# Mutating a minibinder against an ASCH domain protein

The starting design is a 94-residue minibinder that rests helices 1, 2 and 4 against the strands and loops of its target, an ASCH domain-containing protein from a marine sediment metagenome. None of these binders has been made or assayed; structures and outcomes alike are computed.

Target: MCATAFSVSPILRLKRSSQSGNKVMTAAWQTVYSQNQAYAWIFGSGRIDLTNMAAGDSIEIRVSSRQIAGGAYAIEDMMDYDDAQPTNKQKVTIGSFIDTFGVIVEMRQTAVAVALLTLYCEFSDAIR

Starting design: SQRERILAYLRTAESEEELFDLFRVRVRRAGREYFGIDVSGYSREEIFDKGREIVRFLKREKPESRKARNIAILLRVMLEVFEKGGYEYLISNN

In silico complex, binder last:
């Protein structure tokens, strides 16, 4: 039984961020998603598609957030991936931050087989 | 050539510090894989020394693996870049 005394249907929508898309990797850390606000907001998720990685390619992913408006960012997670990924593990999920004032996702390529990788990244959030 | 591809990739680094951090990451991972060592506490000079050791080891072993050959070439090219002046050499010689 949901709202029995009154019926208020708040519309909380996680929407695909316009920052989603194909990202060209370099040897330098590149920001693939960055959002901060003076108010608490919801980072829904990140999905990073590693399908294009081949033997000899390596990448790193760094996720930072802040829990105070205007505050310092701190690293939440660092991940590294090498070579062609197994078919059932080609997509990396970055989990939600439901009460955050800022999220930054950064990536770099740390080894190259043939050329710089282009990787599809998708992000969802709820910002006022 | 593969050397030229590696140089083009390295030119996308944005500073000497970033270029060295990339080298340190590769040395750390190769050191773990081939020697079972952790270089996390090594000084800059110790990282270079270990990198040279890894390249000499891989050249001597003549690995059949494409992965090992690619790592050896990457490390060798990076060492060449540092010997010739590092990031400054890299961006001036494109």
């Amino acid at each position: 039984m949901c709202a029995t005394a009154f019926s208020v249907s708040p519309i909380l929508r996680l929407k695909r961020s316009s920052q989603s898309g194909n990202k060209v990797m370099t040897a330098a850390w590149q920001t693939v998603y960055s959002q901060n606000q003076a108010y608490a907001w919801i980072f829904g998720s990140g999905r990073i598609d590693l399908t294009n990685m081949a033997a000899g390619d390596s990448i790193e992913i760094r996720v930072s957030s802040r829990q105070i408006a205007g505050g310092a960012y701190a690293i939440e997670d660092m991940m590294d991936y090498d070579d062609a990924q197994p078919t059932n593990k080609q997509k990396v999920t970055i989990g939600s931050f439901i009460d955050t004032f800022g999220v930054i996702v950064e990536m770099r390529q740390t080894a190259v087989a043939v050329a710089l990788l282009t990787l599809y990244c998708e992000f969802s959030d709820a910002i006022r | 050539s593969q050397r030229e591809r590696i140089l083009a990739y390295l030119r996308t680094a944005e500073s000497e510090e970033e270029l060295f951090d990339l080298f340190r990451v590769r040395v750390r991972r190769a050191g773990r894989e081939y020697f079972g060592i952790d270089v996390s506490g090594y000084s800059r000079e110790e990282i270079f020394d270990k990198g040279r050791e890894i390249v000499r080891f891989l050249k001597r072993e003549k690995p059949e693996s494409r992965k090992a050959r690619n790592i050896a070439i990457l490390l060798r090219v990076m060492l060449e870049v540092f010997e010739k002046g590092g990031y400054e050499y890299l961006i001036s010689n494109n």

On binder helix 1, Y9 nestles among target A27, Q109, T110, V112 and L116, flanked by binder R5 and T12. Helix 2 supplies salt bridges, from D21 to target R108 and from R29 to target D80 and D82. On helix 4, L74 leans against target A111.

Each round mutates the baseline, the best design so far. Residues belong to the binder unless marked as the target's.

## Round 1: L74N

What does an amide in place of this helix 4 leucine do?

Result: L74N is predicted to weaken binding greatly. Leucine covers target A111, whereas the variant cannot be placed reliably. A polar amide probably suits that methyl group poorly.

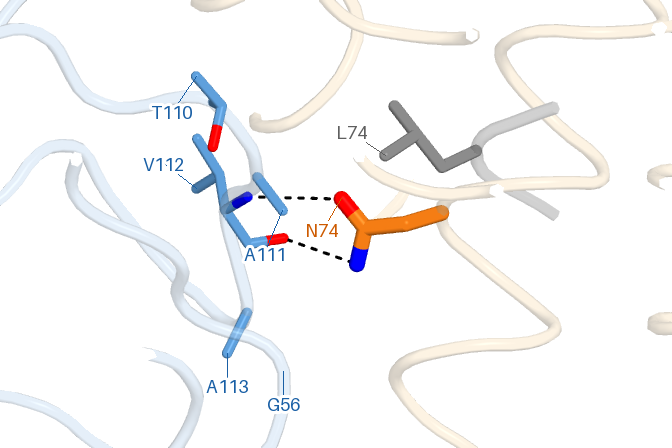
L74N near target G56, T110 and A111–A113, with the old side chain gray, the new one orange and target residues blue. The close-ups each come from a single predicted structure, whose polar contacts are dashed; the text follows the consensus of the predictions, so the two can differ.

## Round 2: V25K

How does a lysine on helix 2 fare?

Result: V25K is a far poorer predicted binder. Valine only grazes target E60 and R108, and the variant's position is uncertain. Lysine may be crowded there, or repelled by the arginine.

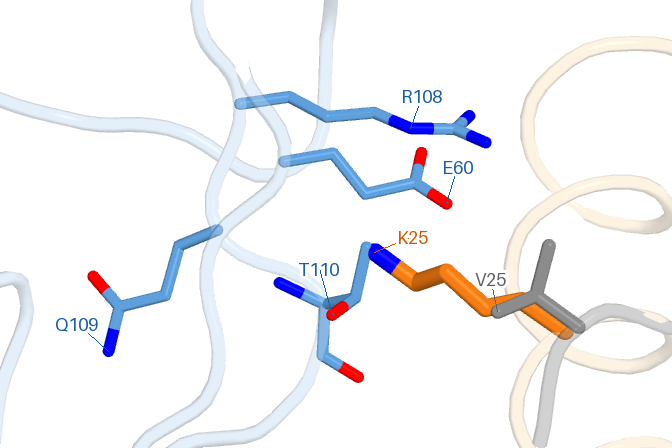
V25K overlaid on the baseline pose, near target E60 and R108–T110.

## Round 3: T12Y

What if this helix 1 threonine becomes aromatic?

Result: T12Y is predicted to weaken binding sharply. Threonine touches target T26 and hydrogen-bonds to the target backbone at A27. No dependable complex emerges with tyrosine, which may be too large for so close an approach.

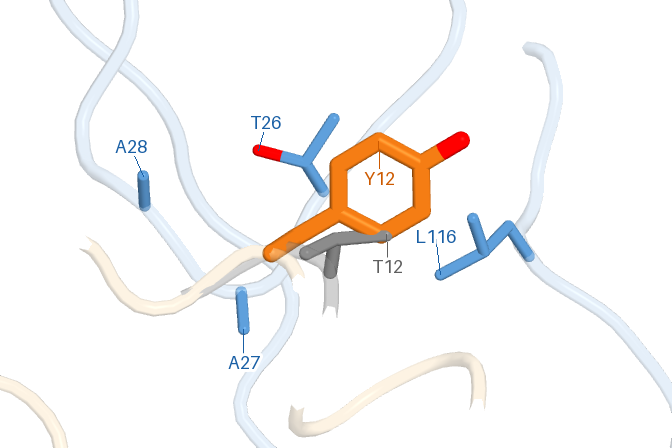
T12Y beside target T26–A28 and L116.

## Round 4: Y9V/T12M/E18S/L22S

What follows from reshaping helices 1 and 2 together?

Result: This is a much poorer predicted binder, with no trustworthy placement. The original residues contact target T26–A28 and the patch around target T110. Three side chains shrink, plausibly removing packing, but their effects cannot be separated.

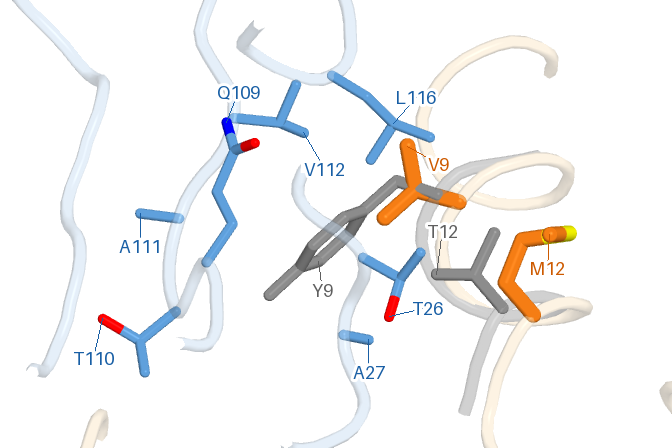
Y9V/T12M overlaid on the baseline pose, near target T26, A27 and Q109–V112.

## Round 5: Q2I/Y9F/R26Y/R29N

How does a less polar helix 1 combine with a less positive helix 2?

Result: The set is predicted to weaken binding greatly, leaving the pose unresolved. In the baseline, Q2 skims target A113, Y9 bonds to the target backbone, R26 bonds to target S58, and R29 pairs with target D80 and D82. Losing those salt bridges may contribute.

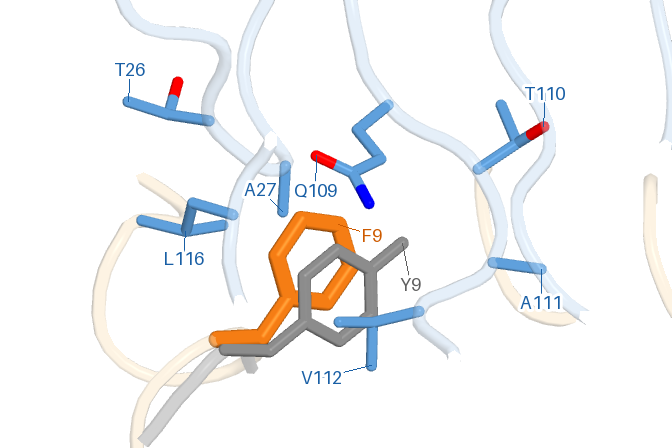
Y9F overlaid on the baseline pose, near target A27, Q109–V112 and L116.

## Round 6: Y9E/T12E/R26S/L74W

What do two acids, a serine and a tryptophan do?

Result: They give a far poorer predicted binder that cannot be docked reliably. Charge replaces Y9 at a largely nonpolar patch, a plausible cost. The partners of target T26, S58 and A111 also change, so the cause stays open.

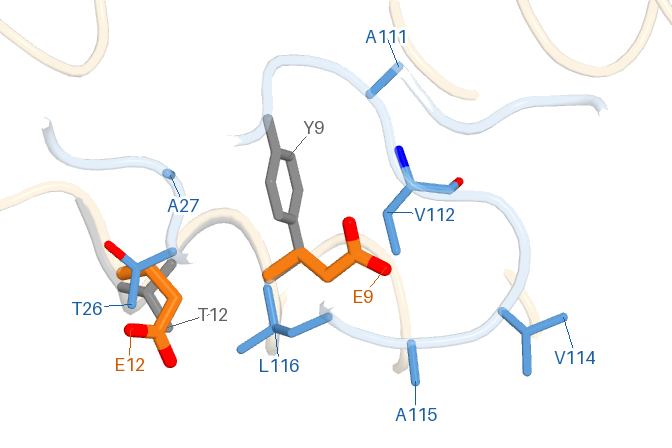
Y9E/T12E overlaid on the baseline pose, near target T26, A27, V112 and L116.

## Round 7: I6V/A13E/R29K/N70T

What comes of mutations scattered over three helices and a loop?

Result: Binding is predicted to weaken greatly, and the pose becomes uncertain. I6, A13 and N70 merely brush target V112, A27/A28 and A55/G56, respectively, while lysine keeps R29's charge. These contacts do not explain the loss.

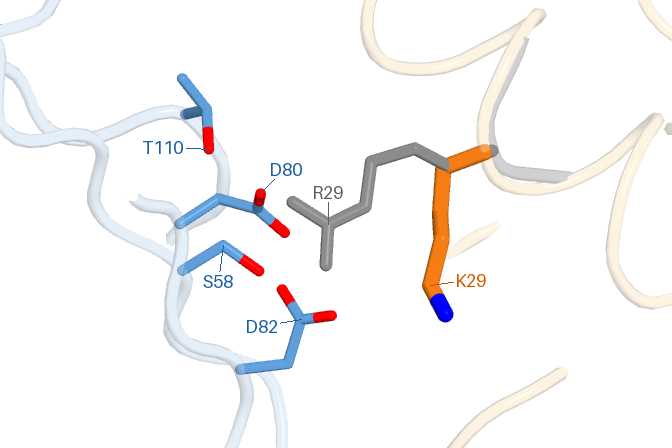
R29K overlaid on the baseline pose, near target D80 and D82.

## Round 8: R5E/Y9F/V25L/R26M

How does a charge reversal fare alongside three nonpolar substitutions?

Result: This variant is a much poorer predicted binder, without a credible pose. It alters the residues facing target V114 and E60 and removes the groups through which Y9 and R26 hydrogen-bond. No single mutation can be blamed.

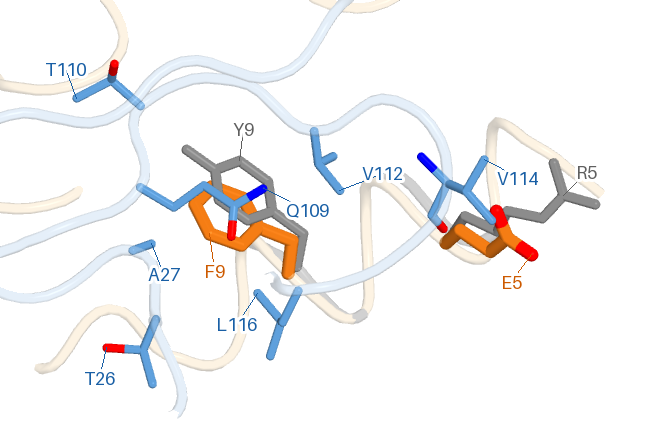
R5E/Y9F overlaid on the baseline pose, near target A27, V112, V114 and L116.

## Round 9: R5Q

What happens when this helix 1 arginine turns neutral?

Result: R5Q is predicted to weaken binding. Glutamine keeps the contact with target V114, and N70 gains a hydrogen bond to the target backbone at A55, so the contacts leave the decline unexplained.

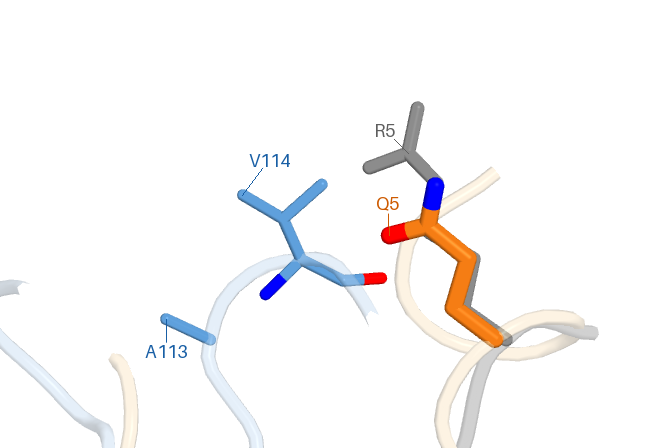
R5Q beside target A113 and V114.

## Round 10: Y9F

What does removing only the tyrosine hydroxyl do?

Result: Y9F is predicted to strengthen binding greatly and becomes the baseline. The hydrogen bonds to the target backbone at Q109 and T110 disappear, but the ring keeps its neighbours and adds target A111. R26 also gains a bond to target T110. Burying the hydroxyl may cost more than its bonds repay.

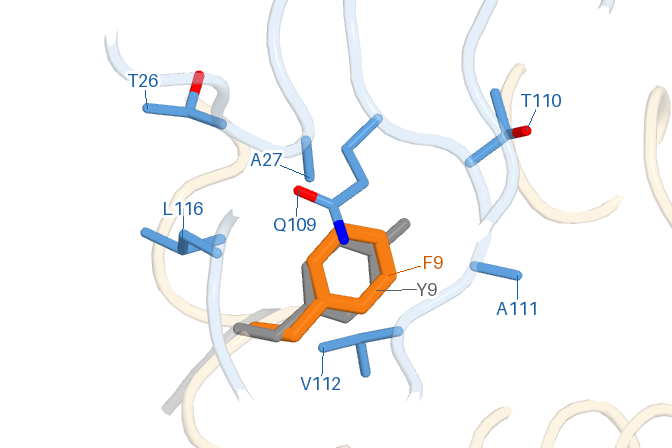
Y9F among target A27, Q109–V112 and L116.

## Round 11: F9M

How does a flexible chain compare with the ring?

Result: F9M is a far poorer predicted binder. Phenylalanine fits between target A27, V112 and L116, whereas methionine yields no settled arrangement. Being nonpolar is apparently insufficient here.

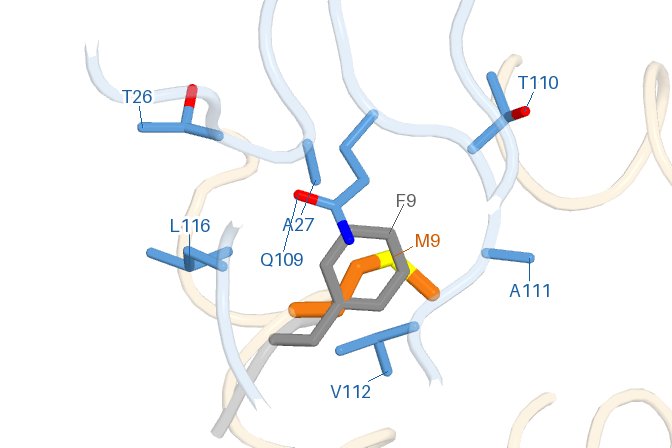
F9M overlaid on the baseline pose, near target A27, Q109–V112 and L116.

## Round 12: R26Y

What does tyrosine do at this helix 2 position?

Result: R26Y is predicted to weaken binding sharply. Arginine's hydrogen bonds to target S58 and T110 give way to a bond with that threonine's backbone, and L74 loses target A111. The ring may disturb nearby packing, despite a new salt bridge from K67 to target D82.

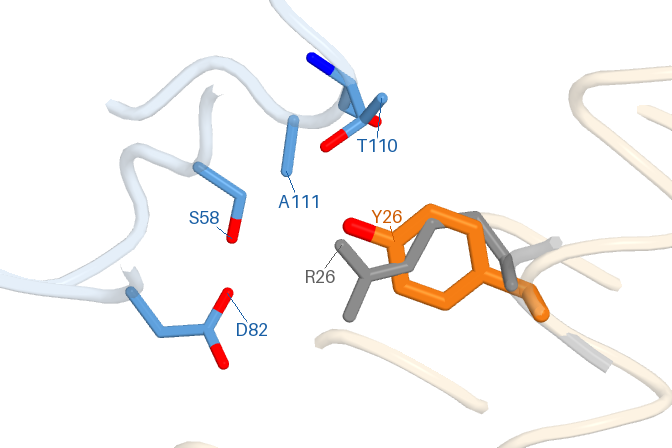
R26Y near target S58, D82, T110 and A111.

## Round 13: F9L

How does a branched aliphatic residue fare at position 9?

Result: F9L is a much poorer predicted binder. Leucine reaches the same target residues, perhaps filling the space less fully. R26 trades its bond to target T110 for a salt bridge with target D82, and R5 gains target A113. These shifts do not clearly explain so large a loss.

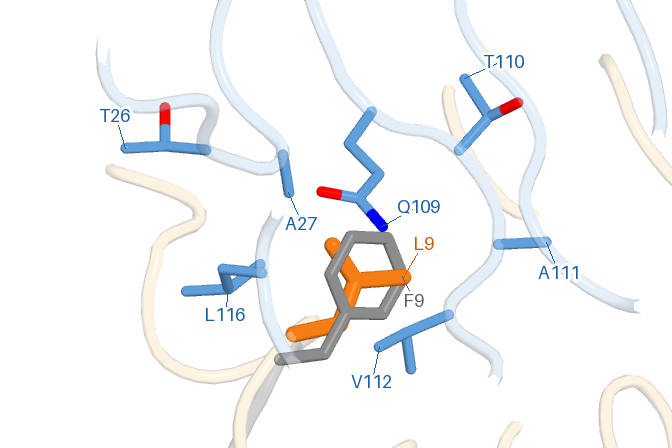
F9L among target A27, Q109–V112 and L116.

## Round 14: E14Y

What if the loop after helix 1 carries a tyrosine?

Result: E14Y is predicted to weaken binding greatly. Both side chains touch target A28 and hydrogen-bond to target Q30, against which tyrosine also rests. The contacts offer no explanation.

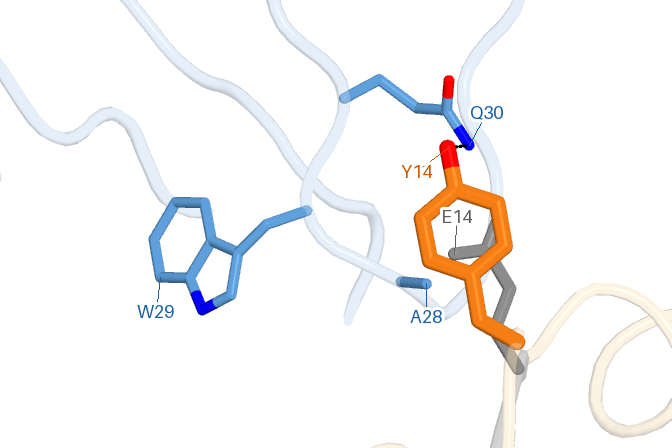
E14Y beside target A28, W29 and Q30.

## Round 15: R26G

What happens with no side chain at position 26?

Result: R26G is a poorer predicted binder. Glycine gives up the bonds to target S58 and T110. V25 picks up target T110, R29 shifts from target D80 toward target S58 and D82, and E14 loses its bond to target Q30. This rearrangement seems to compensate only partly, and glycine may also loosen the helix.

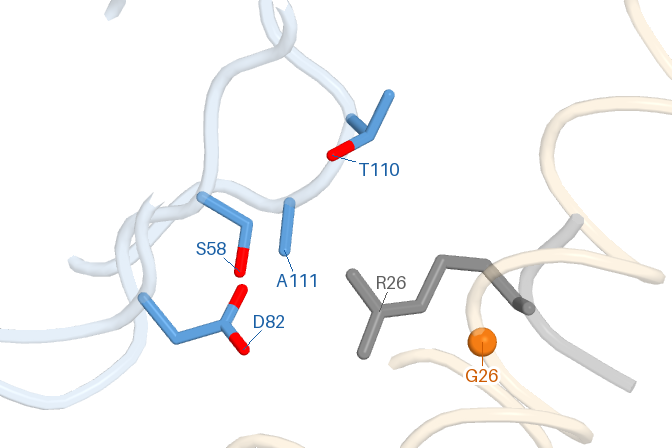
R26G near target S58, D82, T110 and A111.

## Round 16: A13R/E14D/E18K/R29Y

What does redistributing charge over the loop and helix 2 do?

Result: The combination is predicted to weaken binding greatly, leaving its placement doubtful. In the baseline, A13, E14 and E18 lie by target A28. Tyrosine cannot replace R29's salt bridges to target D80 and D82, one possible cause among several.

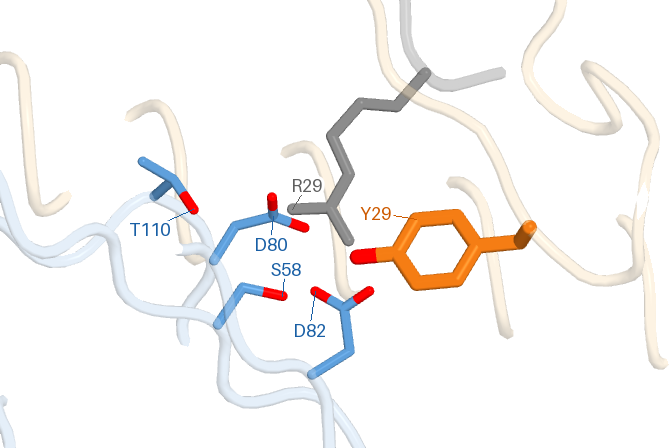
R29Y overlaid on the baseline pose, near target D80 and D82.

## Round 17: R5N/F9L/R26N/R29K

How do smaller side chains across helices 1 and 2 fare?

Result: This is a better predicted binder and becomes the baseline. N5 keeps the contact with target V114 and adds hydrogen bonds to the target backbone at A113 and V114. L9 retains the ring's partners except target T110, whose backbone N26 bonds to while giving up target S58. K29 preserves the salt bridges to target D80 and D82.

Elsewhere, Q2 gains a backbone bond at target A113, L22 reaches target A27, and V25 meets target E60. Shorter side chains may let the helices settle closer. F9L alone is a much poorer predicted binder, so context matters, and no single mutation earns the credit.

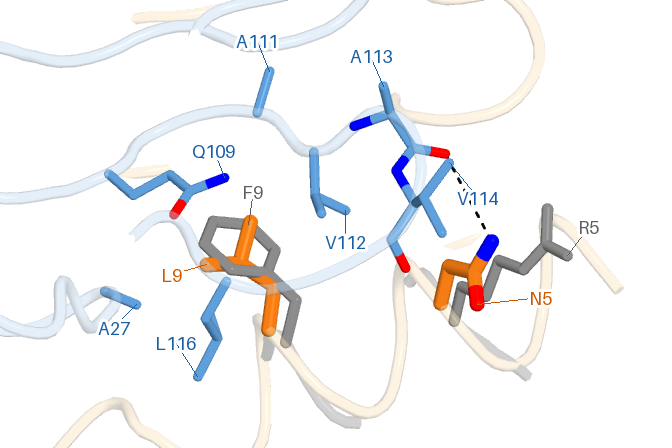
R5N/F9L among target A27, Q109, A111–V114 and L116.

## The final design

The round 17 design is the best overall. It differs from the start by R5N/Y9L/R26N/R29K and is a far better predicted binder, with a confidently modelled interface.

Final sequence: SQRENILALLRTAESEEELFDLFRVNVRKAGREYFGIDVSGYSREEIFDKGREIVRFLKREKPESRKARNIAILLRVMLEVFEKGGYEYLISNN

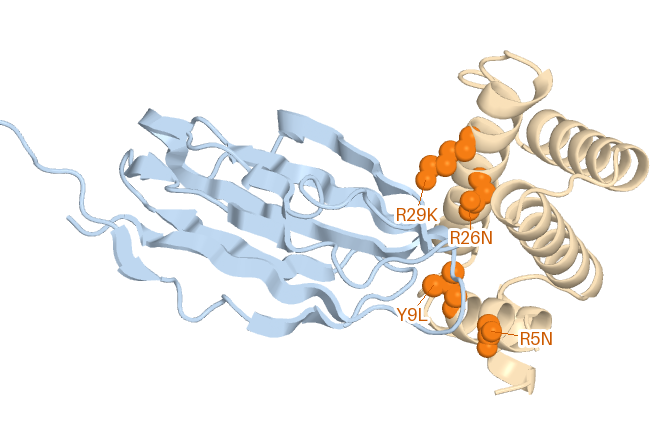
The final complex, with the target pale blue, the binder pale orange and side chains that differ from the start as orange spheres.

## What this target wants

The predictions favor a well-fitting nonpolar residue at binder position 9, against target A27, A111, V112 and L116. Phenylalanine suits the original surroundings, while leucine is favored only alongside N5, N26 and K29.

Around that core, they favor neutral polar residues that hydrogen-bond to the target backbone: Q2 and N5 at target V112–V114, T12 at target A27, and N26 at target T110. L22 and L74 add nonpolar cover. Complementary charges complete the interface, with K29 facing target D80 and D82, D21 facing target R108, and R28 facing target E60.

As single mutations, the predictions disfavor tyrosine at 12, 14 or 26, glutamine at 5, methionine or leucine at 9, lysine at 25, glycine at 26 and asparagine at 74. Extra contacts do not guarantee stronger predicted binding, so judge each side chain together with its neighbours.